# Antibody variants against a ParB/Sulfiredoxin domain-containing protein from Bacillota

Target sequence, possibly one domain of the protein: MRVQQVDIEEIIFIKKDYRKSMYESIKRIGLSFPIKVVIEDGKYYCQDGHKRLSAIMDMKEEEIYFKRRKINIIVMNNGNSRSNDCWRSKNMH

Starting antibody Fv, numbered sequentially along each chain: VH: EVQLVQSGAEVKKPGSSVKVSCKASGYTFTNYYISWVRQAPGQGLEWMGVIGPKYGVTNYAQKFQGRVTITADESTSTAYMELSSLRSEDTAVYYCARSPKESANILDYWGQGTLVTVSS VL: NFMLTQPHSVSESPGKTVTISCTRSSGSIGDDYVQWYQQRPGSAPTTVIYEDSNRPSGVPDRFSGSIDSSSNSASLTISGLKTEDEADYYCQSDEDKTDDIVFGGGTKLTVL

Predicted starting complex, target first:
């Protein structure tokens, strides 16, 4: 499976509160899992990983940001079975 | 002062949909998140999802994925929650709640609630 | 998602202190912040504690929140109980993997 990489500025997400330990872990070693997104009108909308993205966005004033701003993503496509498929159909218009 | 005013009570049949509104005032609507939380009679609180009104980005609870749609209209400062394929267990009071700027995890102001009754 | 388990009910006399527990079923209570909400009968919830131990403006300092890593729980402590404190209380946290908000089952506080 190939992982796409995008700049965090291209991802629309919900700002979430997080503990300092998550921030320091991501700062030190990066993301352990890709961020799940859907594509709409040429933009990536975060489905899963809002807290992790929030931590990275708060690194904007640090030198490490130029490395961390490159986000590995998984694009959640159309029409798989289950509730996720119904959600994607409703939101992908 | 911050206010969230919801639409009135509704009675629905199984299999139909309901759309509840939440009109916000007293703050800049697009700067804050709106969550939807429900409470079945005599039961606890259950989170359904959240919207960031500026871009319309949503995060839905896994339980409701595929049945819930949350939207926002900047021009009227109003958020909406639509729940489809209603069942009797969807009978509940539905609340909208605002999150403080920069944190969607915290629900600081709540609407008055909207009773939705699903019965045949 | 993990569960947050609260006692179904607690009761105590006016002027006394009560502690309501909130135990996390999996993962560490210290991984994610805990909020507490008060809901009086027939009313919408209001926030009494956020980010483990902070009080919103207007919430009396007799309300306090704490975290106990050894029991994997959060606690809401209400000292100097007043009859107006009679309400349901909910703890709340969030799941890192799904970003879901998770509520505890709620505790009915009776002030005798």
């Amino acid at each position: 499976m190939r992982v796409q990489q995008v700049d965090i500025e291209e991802i629309i997400f919900i700002k979430k509160d997080y503990r300092k330990s998550m921030y320091e872990s991501i700062k030190r070693i990066g993301l352990s899992f890709p961020i799940k997104v859907v594509i709409e009108d040429g933009k990536y909308y975060c489905q899963d990983g809002h807290k992790r993205l929030s931590a990275i966005m708060d690194m904007k004033e640090e030198e490490i940001y130029f490395k961390r701003r490159k986000i590995n993503i998984i694009v959640m496509n159309n029409g798989n079975s289950r509730s996720n498929d119904c959600w994607r159909s409703k939101n992908m218009h | 002062e911050v206010q969230l005013v919801q639409s009135g009570a509704e009675v629905k049949k199984p299999g139909s949909s309901v759309k509840v509104s939440c009109k916000a005032s007293g703050y800049t609507f697009t700067n804050y998140y709106i969550s939807w939380v429900r409470q079945a009679p005599g039961q606890g609180l259950e989170w359904m999802g959240v919207i960031g009104p500026k871009y319309g980005v949503t995060n839905y609870a896994q339980k409701f994925q595929g049945r819930v749609t949350i939207t926002a209209d900047e021009s009227t400062s109003t958020a909406y929650m639509e729940l489809s394929s209603l069942r009797s267990e969807d009978t509940a009071v539905y609340y909208c709640a605002r999150s403080p700027k920069e944190s969607a995890n915290i629900l600081d102001y709540w609407g008055q609630g909207t009773l939705v009754t699903v019965s045949s | 998602n993990f569960m947050l388990t609260q006692p179904h009910s607690v009761s105590e006399s006016p002027g006394k202190t009560v502690t309501i527990s909130c135990t996390r079923s999996s993962g560490s209570i210290g991984d994610d912040y805990v909020q507490w909400y008060q809901q009086r009968p027939g009313s919408a919830p209001t926030t009494v504690i956020y980010e483990d131990s902070n009080r919103p403006s207007g919430v009396p300092d007799r309300f306090s929140g704490s975290i106990d890593s050894s029991s994997n729980s959060a606690s809401l402590t209400i000292s100097g109980l007043k009859t107006e404190d009679e309400a349901d209380y909910y703890c709340q946290s969030d799941e890192d993997k799904t970003d879901d908000i998770v509520f505890g089952g709620g505790t009915k506080l009776t002030v005798l």

All structures and binding effects described here are computed, and none has been measured.

1. Problem: What does heavy Y33D, in CDR-H1, do to the starting design? Solution: It is predicted to impair binding. Heavy Tyr33 rests against target Ile14 and Lys15 and hydrogen-bonds to the Lys15 backbone, whereas the variant cannot be placed reliably on the target. Aspartate probably lacks the reach and nonpolar surface to replace the ring. The starting design remains the parent, the best design so far and the basis for new edits.

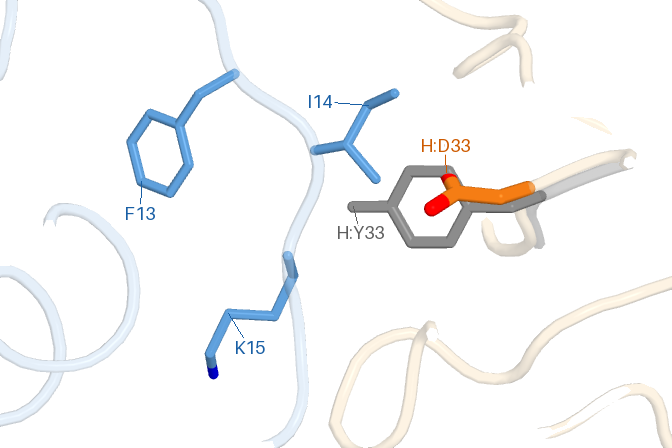
Heavy Y33D laid onto the parent's pose near target Phe13, Ile14 and Lys15, with the old side chain gray, the new one orange and target residues blue. These views use one predicted model apiece and draw its polar contacts as dashes; a bond that most other predictions lack is treated as absent in the text.

2. Problem: How does light Y33F, in CDR-L1, compare with the parent? Solution: Predicted affinity is essentially unchanged, and the edit is not kept. Phenylalanine preserves the ring's contacts with target Asp17 and Arg19 and adds Tyr18, while some contacts rearrange elsewhere. The hydroxyl appears dispensable.

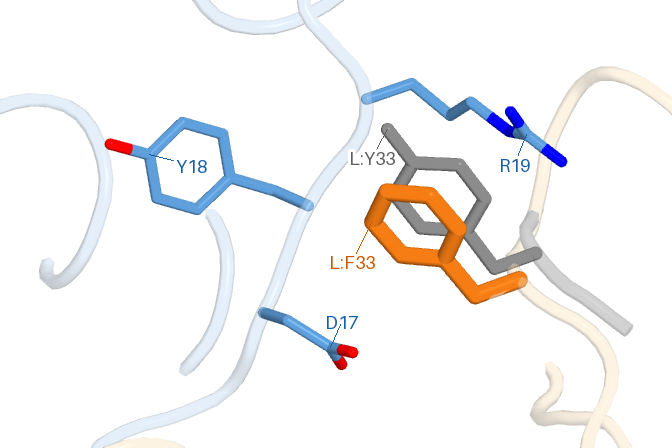
Light Y33F beside target Asp17, Tyr18 and Arg19.

3. Problem: What follows from heavy V50W in CDR-H2 with light D52Q in CDR-L2? Solution: This variant is expected to be a weaker binder, so the parent stays. Heavy Val50 grazes target Ile14, and light Asp52 forms a salt bridge with target Arg19. Tryptophan may crowd the interface and glutamine lacks the charge, but the variant has no dependable pose and neither edit can be singled out.

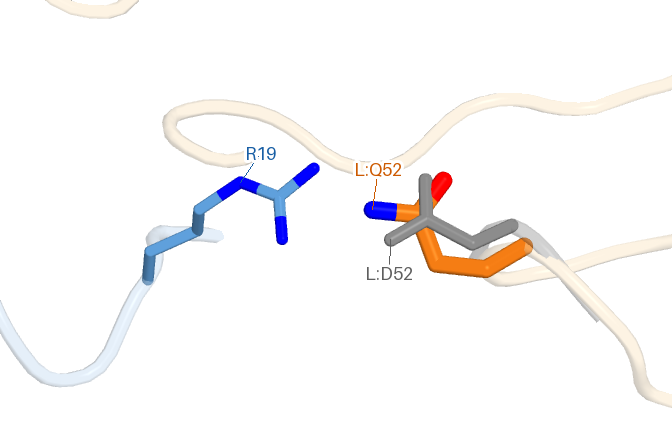
Light D52Q laid onto the parent's pose beside target Arg19.

4. Problem: How does light K97I, in CDR-L3, fare? Solution: Predicted affinity increases greatly, and the variant becomes the parent. Lysine only brushes target Asp48, while isoleucine also lightly meets Gly49 and Arg52. Hydrogen bonds from heavy Ser103 and Asn105 reorganize around target Asp17. Replacing a positive charge near target Arg52 with a nonpolar surface may help, though such faint contacts hardly explain the size of the gain.

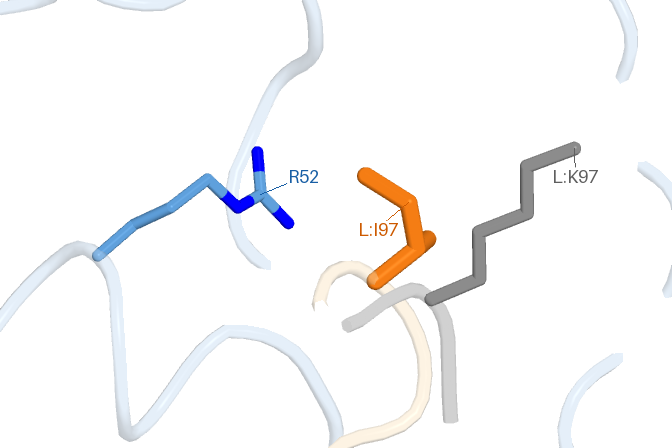
Light K97I beside target Arg52.

5. Problem: What happens when heavy N105A, in CDR-H3, accompanies light Y33F? Solution: The pair is expected to reduce affinity sharply and is dropped. In the parent, heavy Asn105 lies against target Lys16 and hydrogen-bonds to Asp17, and light Tyr33 covers target Asp17 through Arg19. The variant's placement is uncertain. Since light Y33F alone is neutral in an earlier parent, losing the asparagine's amide is the likelier cause.

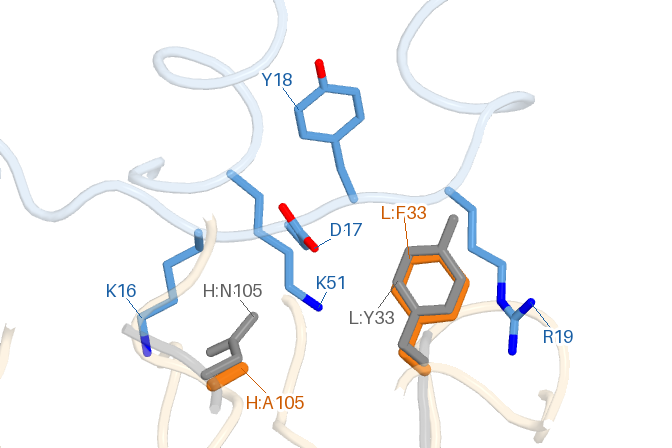
Light Y33F and heavy N105A with target Lys16, Asp17, Tyr18, Arg19 and Lys51.

6. Problem: What is the effect of heavy G52S in CDR-H2 plus light D100E in CDR-L3? Solution: Together they are predicted to improve binding, and both enter the parent. Heavy Ser52 just reaches target Ile14, where glycine has no lasting contact, and heavy Asn105 regains a hydrogen bond to the target Asp17 backbone. Light residue 100 makes no stable contact in either form. The gain cannot be assigned to one edit.

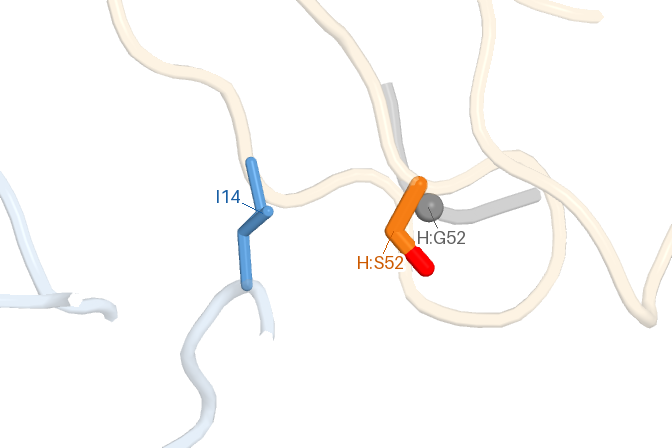
Heavy G52S beside target Ile14.

7. Problem: How does light T98H, in CDR-L3, affect the design? Solution: Predicted affinity decreases steeply, so threonine stays. Threonine skims target Asp48, while histidine presses against it and forms a hydrogen bond. However, the pose shifts, light Asp99 comes near the like charge of target Asp48, and heavy Asn105 loses its bond to the target Asp17 backbone. These costs plausibly outweigh the local gain.

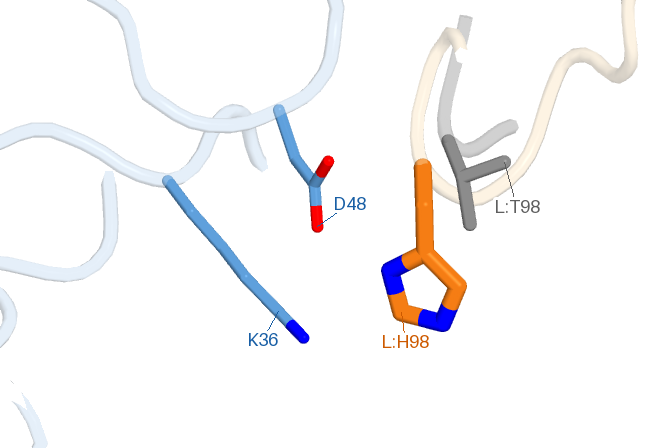
Light T98H with target Lys36 and Asp48.

8. Problem: What does heavy V50S do? Solution: It is predicted to impair binding severely and is not retained. Both side chains make only marginal contact with target Ile14, so the contacts do not explain the result. Valine's nonpolar bulk may support the surrounding binding surface.

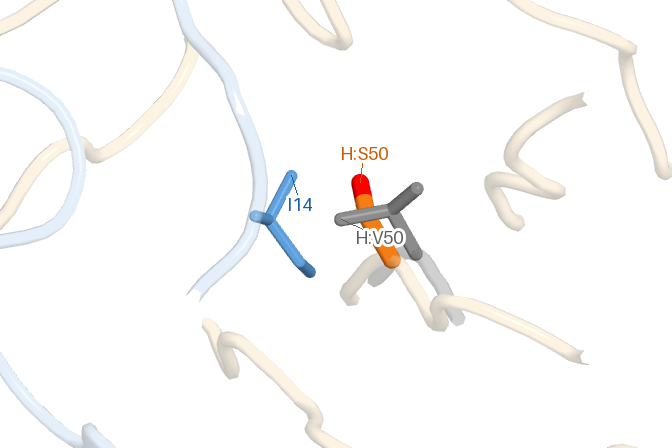
Heavy V50S beside target Ile14.

9. Problem: How does heavy Y33E fare with light D99W, in CDR-L3? Solution: The variant is expected to be a much weaker binder, and the parent stands. No reliable pose emerges. The edits remove both the ring against target Ile14 and Lys15 and the aspartate that hydrogen-bonds to the backbone of target Gly49, His50 and Lys51. A small carboxylate suits a run of backbone amides in a way tryptophan probably cannot, though either loss could matter.

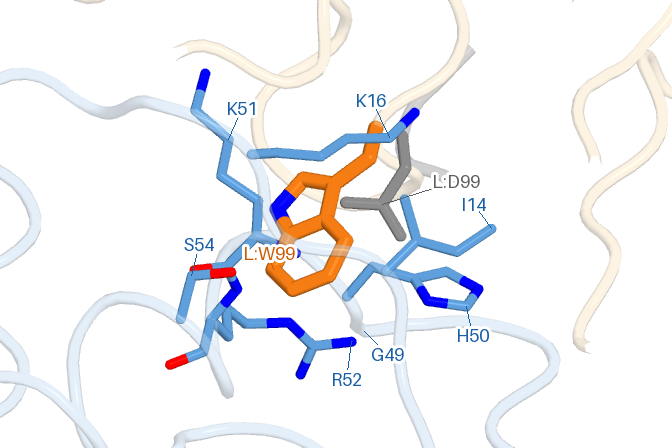
Light D99W laid onto the parent's pose near target Lys16, Gly49, His50 and Lys51.

10. Problem: What results from heavy E102Y and I106H, both in CDR-H3? Solution: They are expected to reduce affinity greatly, and neither is kept. Heavy Glu102 grazes target Lys15, Lys16 and Asp17, while tyrosine reaches only the lysines. Histidine loses isoleucine's slight contact with target Asp17. Although heavy Asn105 settles against that aspartate, heavy Ser103 loses contacts with target Lys16 and Asp17, suggesting a disturbed loop.

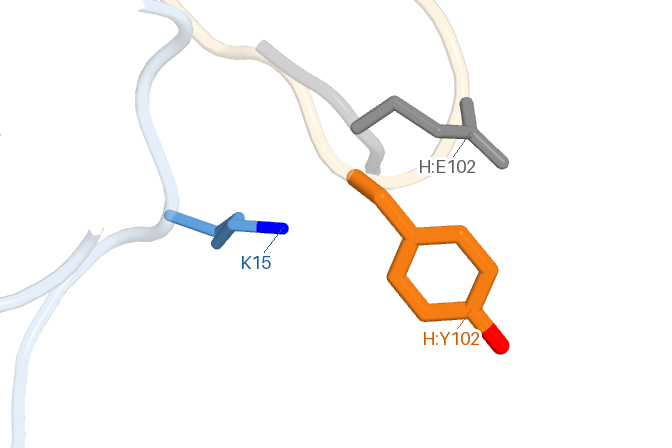
Heavy E102Y beside target Lys15.

11. Problem: How do heavy I106L and light Y33I compare with the parent? Solution: Predicted affinity decreases, so the parent is unchanged. Light Ile33 still meets target Tyr18 and Arg19, but both edited positions lose touch with target Asp17. Heavy Ser103 again gives up contacts, and new ones from heavy Asn105 and light Ser28 apparently fail to compensate. Either edit could spoil the fit around target Asp17.

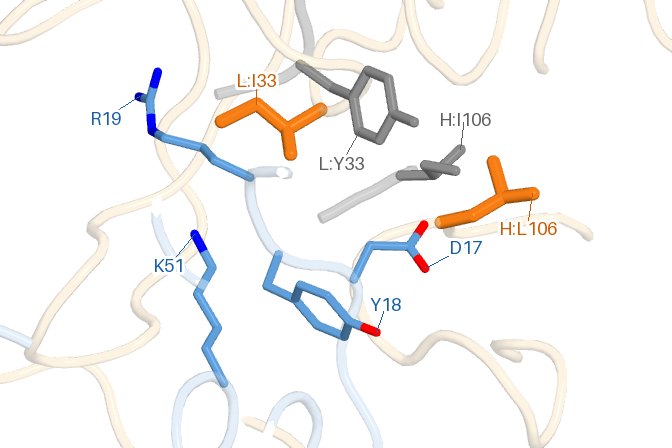
Light Y33I and heavy I106L with target Asp17, Tyr18, Arg19 and Lys51.

12. Problem: What comes of heavy D108E in CDR-H3 with light D32G in CDR-L1? Solution: The pair is expected to enhance affinity and is carried forward. Light Gly32 gives up a salt bridge to target Lys51 but keeps the backbone hydrogen bond to Arg19. The light Asp31 backbone now bonds to target Lys51, and light Ile97 settles against target Arg52. Glycine may let its loop adjust, although heavy D108E could contribute despite having no steady target contact.

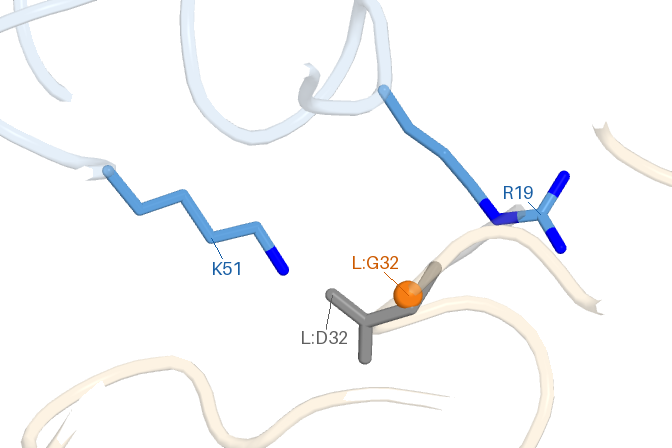
Light D32G with target Arg19 and Lys51.

13. Problem: What do heavy Y55N in CDR-H2 and light N54K in CDR-L2 do? Solution: Binding is predicted to stay about the same, and the parent is retained. Asparagine lies against target Ile12 as tyrosine does, suggesting that a ring is unnecessary here. Light residue 54 remains without a stable contact, and light Glu51 stops leaning on target Asp17 at no evident cost.

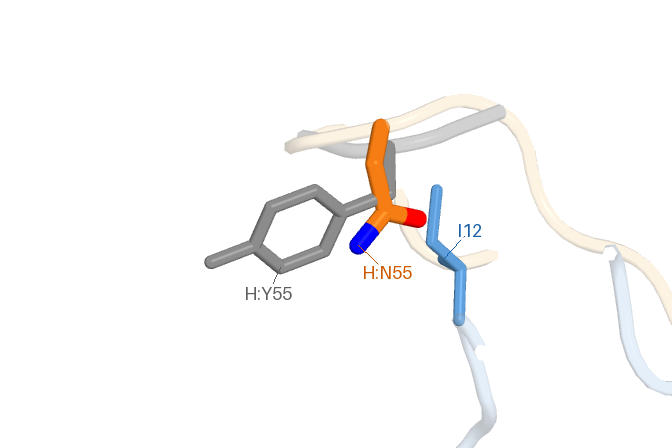
Heavy Y55N beside target Ile12.

14. Problem: How does heavy V50F fare? Solution: A far weaker binder is expected, so valine stays. Valine's faint contact with target Ile14 gives way to a complex that cannot be modelled with confidence. Considered alongside serine and tryptophan, this suggests that the position needs a side chain both nonpolar and compact.

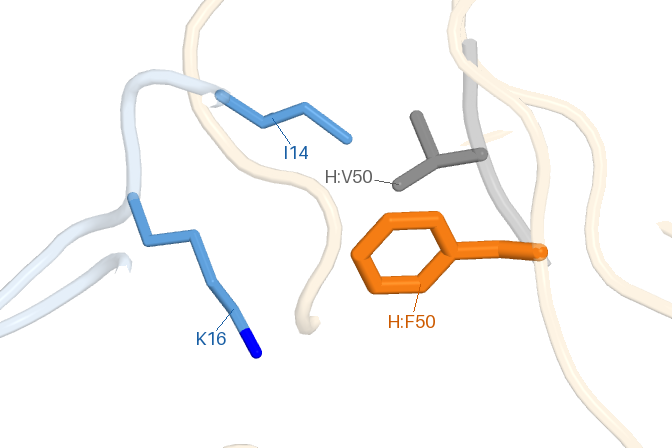
Heavy V50F laid onto the parent's pose near target Ile14 and Lys16.

15. Problem: What is the effect of light E95D and D99T, both in CDR-L3? Solution: They are predicted to impair binding heavily and are discarded. In the parent, light Glu95 only brushes target Lys51, while light Asp99 engages target Lys16 and the backbone from Gly49 to Lys51. Losing that aspartate is the more plausible cause, but the edits are not separated and the variant's pose is unreliable.

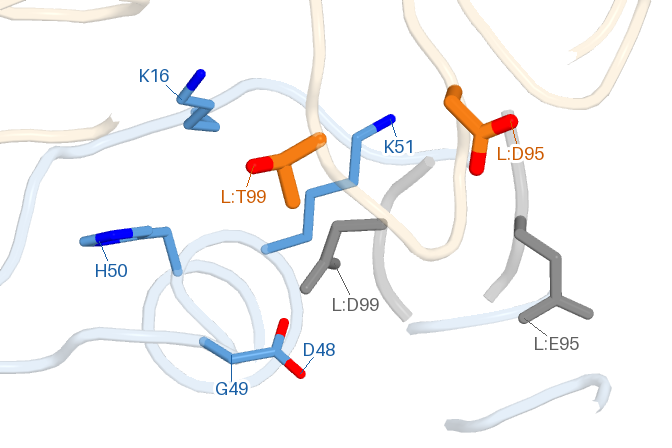
Light D99T and E95D with target Lys16, Asp48, Gly49, His50 and Lys51.

16. Problem: What happens with heavy G56L, in CDR-H2, and heavy E102Y? Solution: Predicted affinity holds roughly steady, and neither edit is adopted. Heavy residue 56 has no lasting contact either way, and tyrosine grazes target Lys15, Lys16 and Asp17 as glutamate does. This tolerance points toward heavy I106H as the trouble in variant 10, although the parents differ.

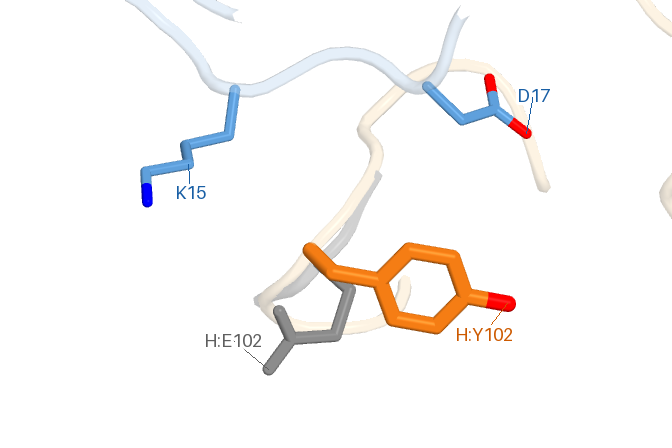
Heavy E102Y with target Lys15 and Asp17.

The best design is variant 12, which is expected to be a much stronger binder than the start and has a confidently modelled interface. It carries heavy G52S and D108E with light D32G, K97I and D100E.

Its sequence: VH: EVQLVQSGAEVKKPGSSVKVSCKASGYTFTNYYISWVRQAPGQGLEWMGVISPKYGVTNYAQKFQGRVTITADESTSTAYMELSSLRSEDTAVYYCARSPKESANILEYWGQGTLVTVSS VL: NFMLTQPHSVSESPGKTVTISCTRSSGSIGDGYVQWYQQRPGSAPTTVIYEDSNRPSGVPDRFSGSIDSSSNSASLTISGLKTEDEADYYCQSDEDITDEIVFGGGTKLTVL

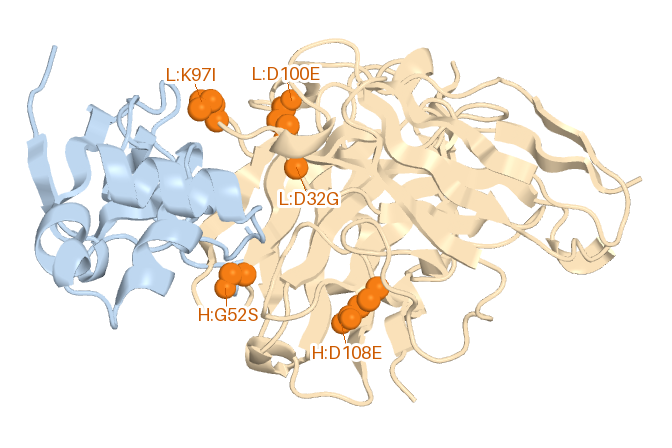
The whole final complex, with the target pale blue, the binder pale orange and side chains that differ from the start as orange spheres.

Against this target, the predictions favor a binder that follows the loop from Ile12 to Arg19. Heavy Tyr33 and Val57 supply nonpolar surface around target Ile14, and the small polar heavy Ser103 and Asn105 hydrogen-bond to target Asp17. An aromatic ring appears to suit light position 33, and acidic light Asp52 pairs with target Arg19. Around target Gly49 to Arg52, the predictions favor aspartate at light 99 for the backbone, acidic light Asp94 and Asp96 for target Lys51, and isoleucine over lysine at light 97.

They disfavor acids at heavy 33, serine or large rings in place of heavy Val50, and histidine at light 98. Paired edits also argue, less directly, against replacing heavy Asn105, heavy Ile106 or light Asp99, while heavy positions 55, 56 and 102 and light position 54 appear more tolerant.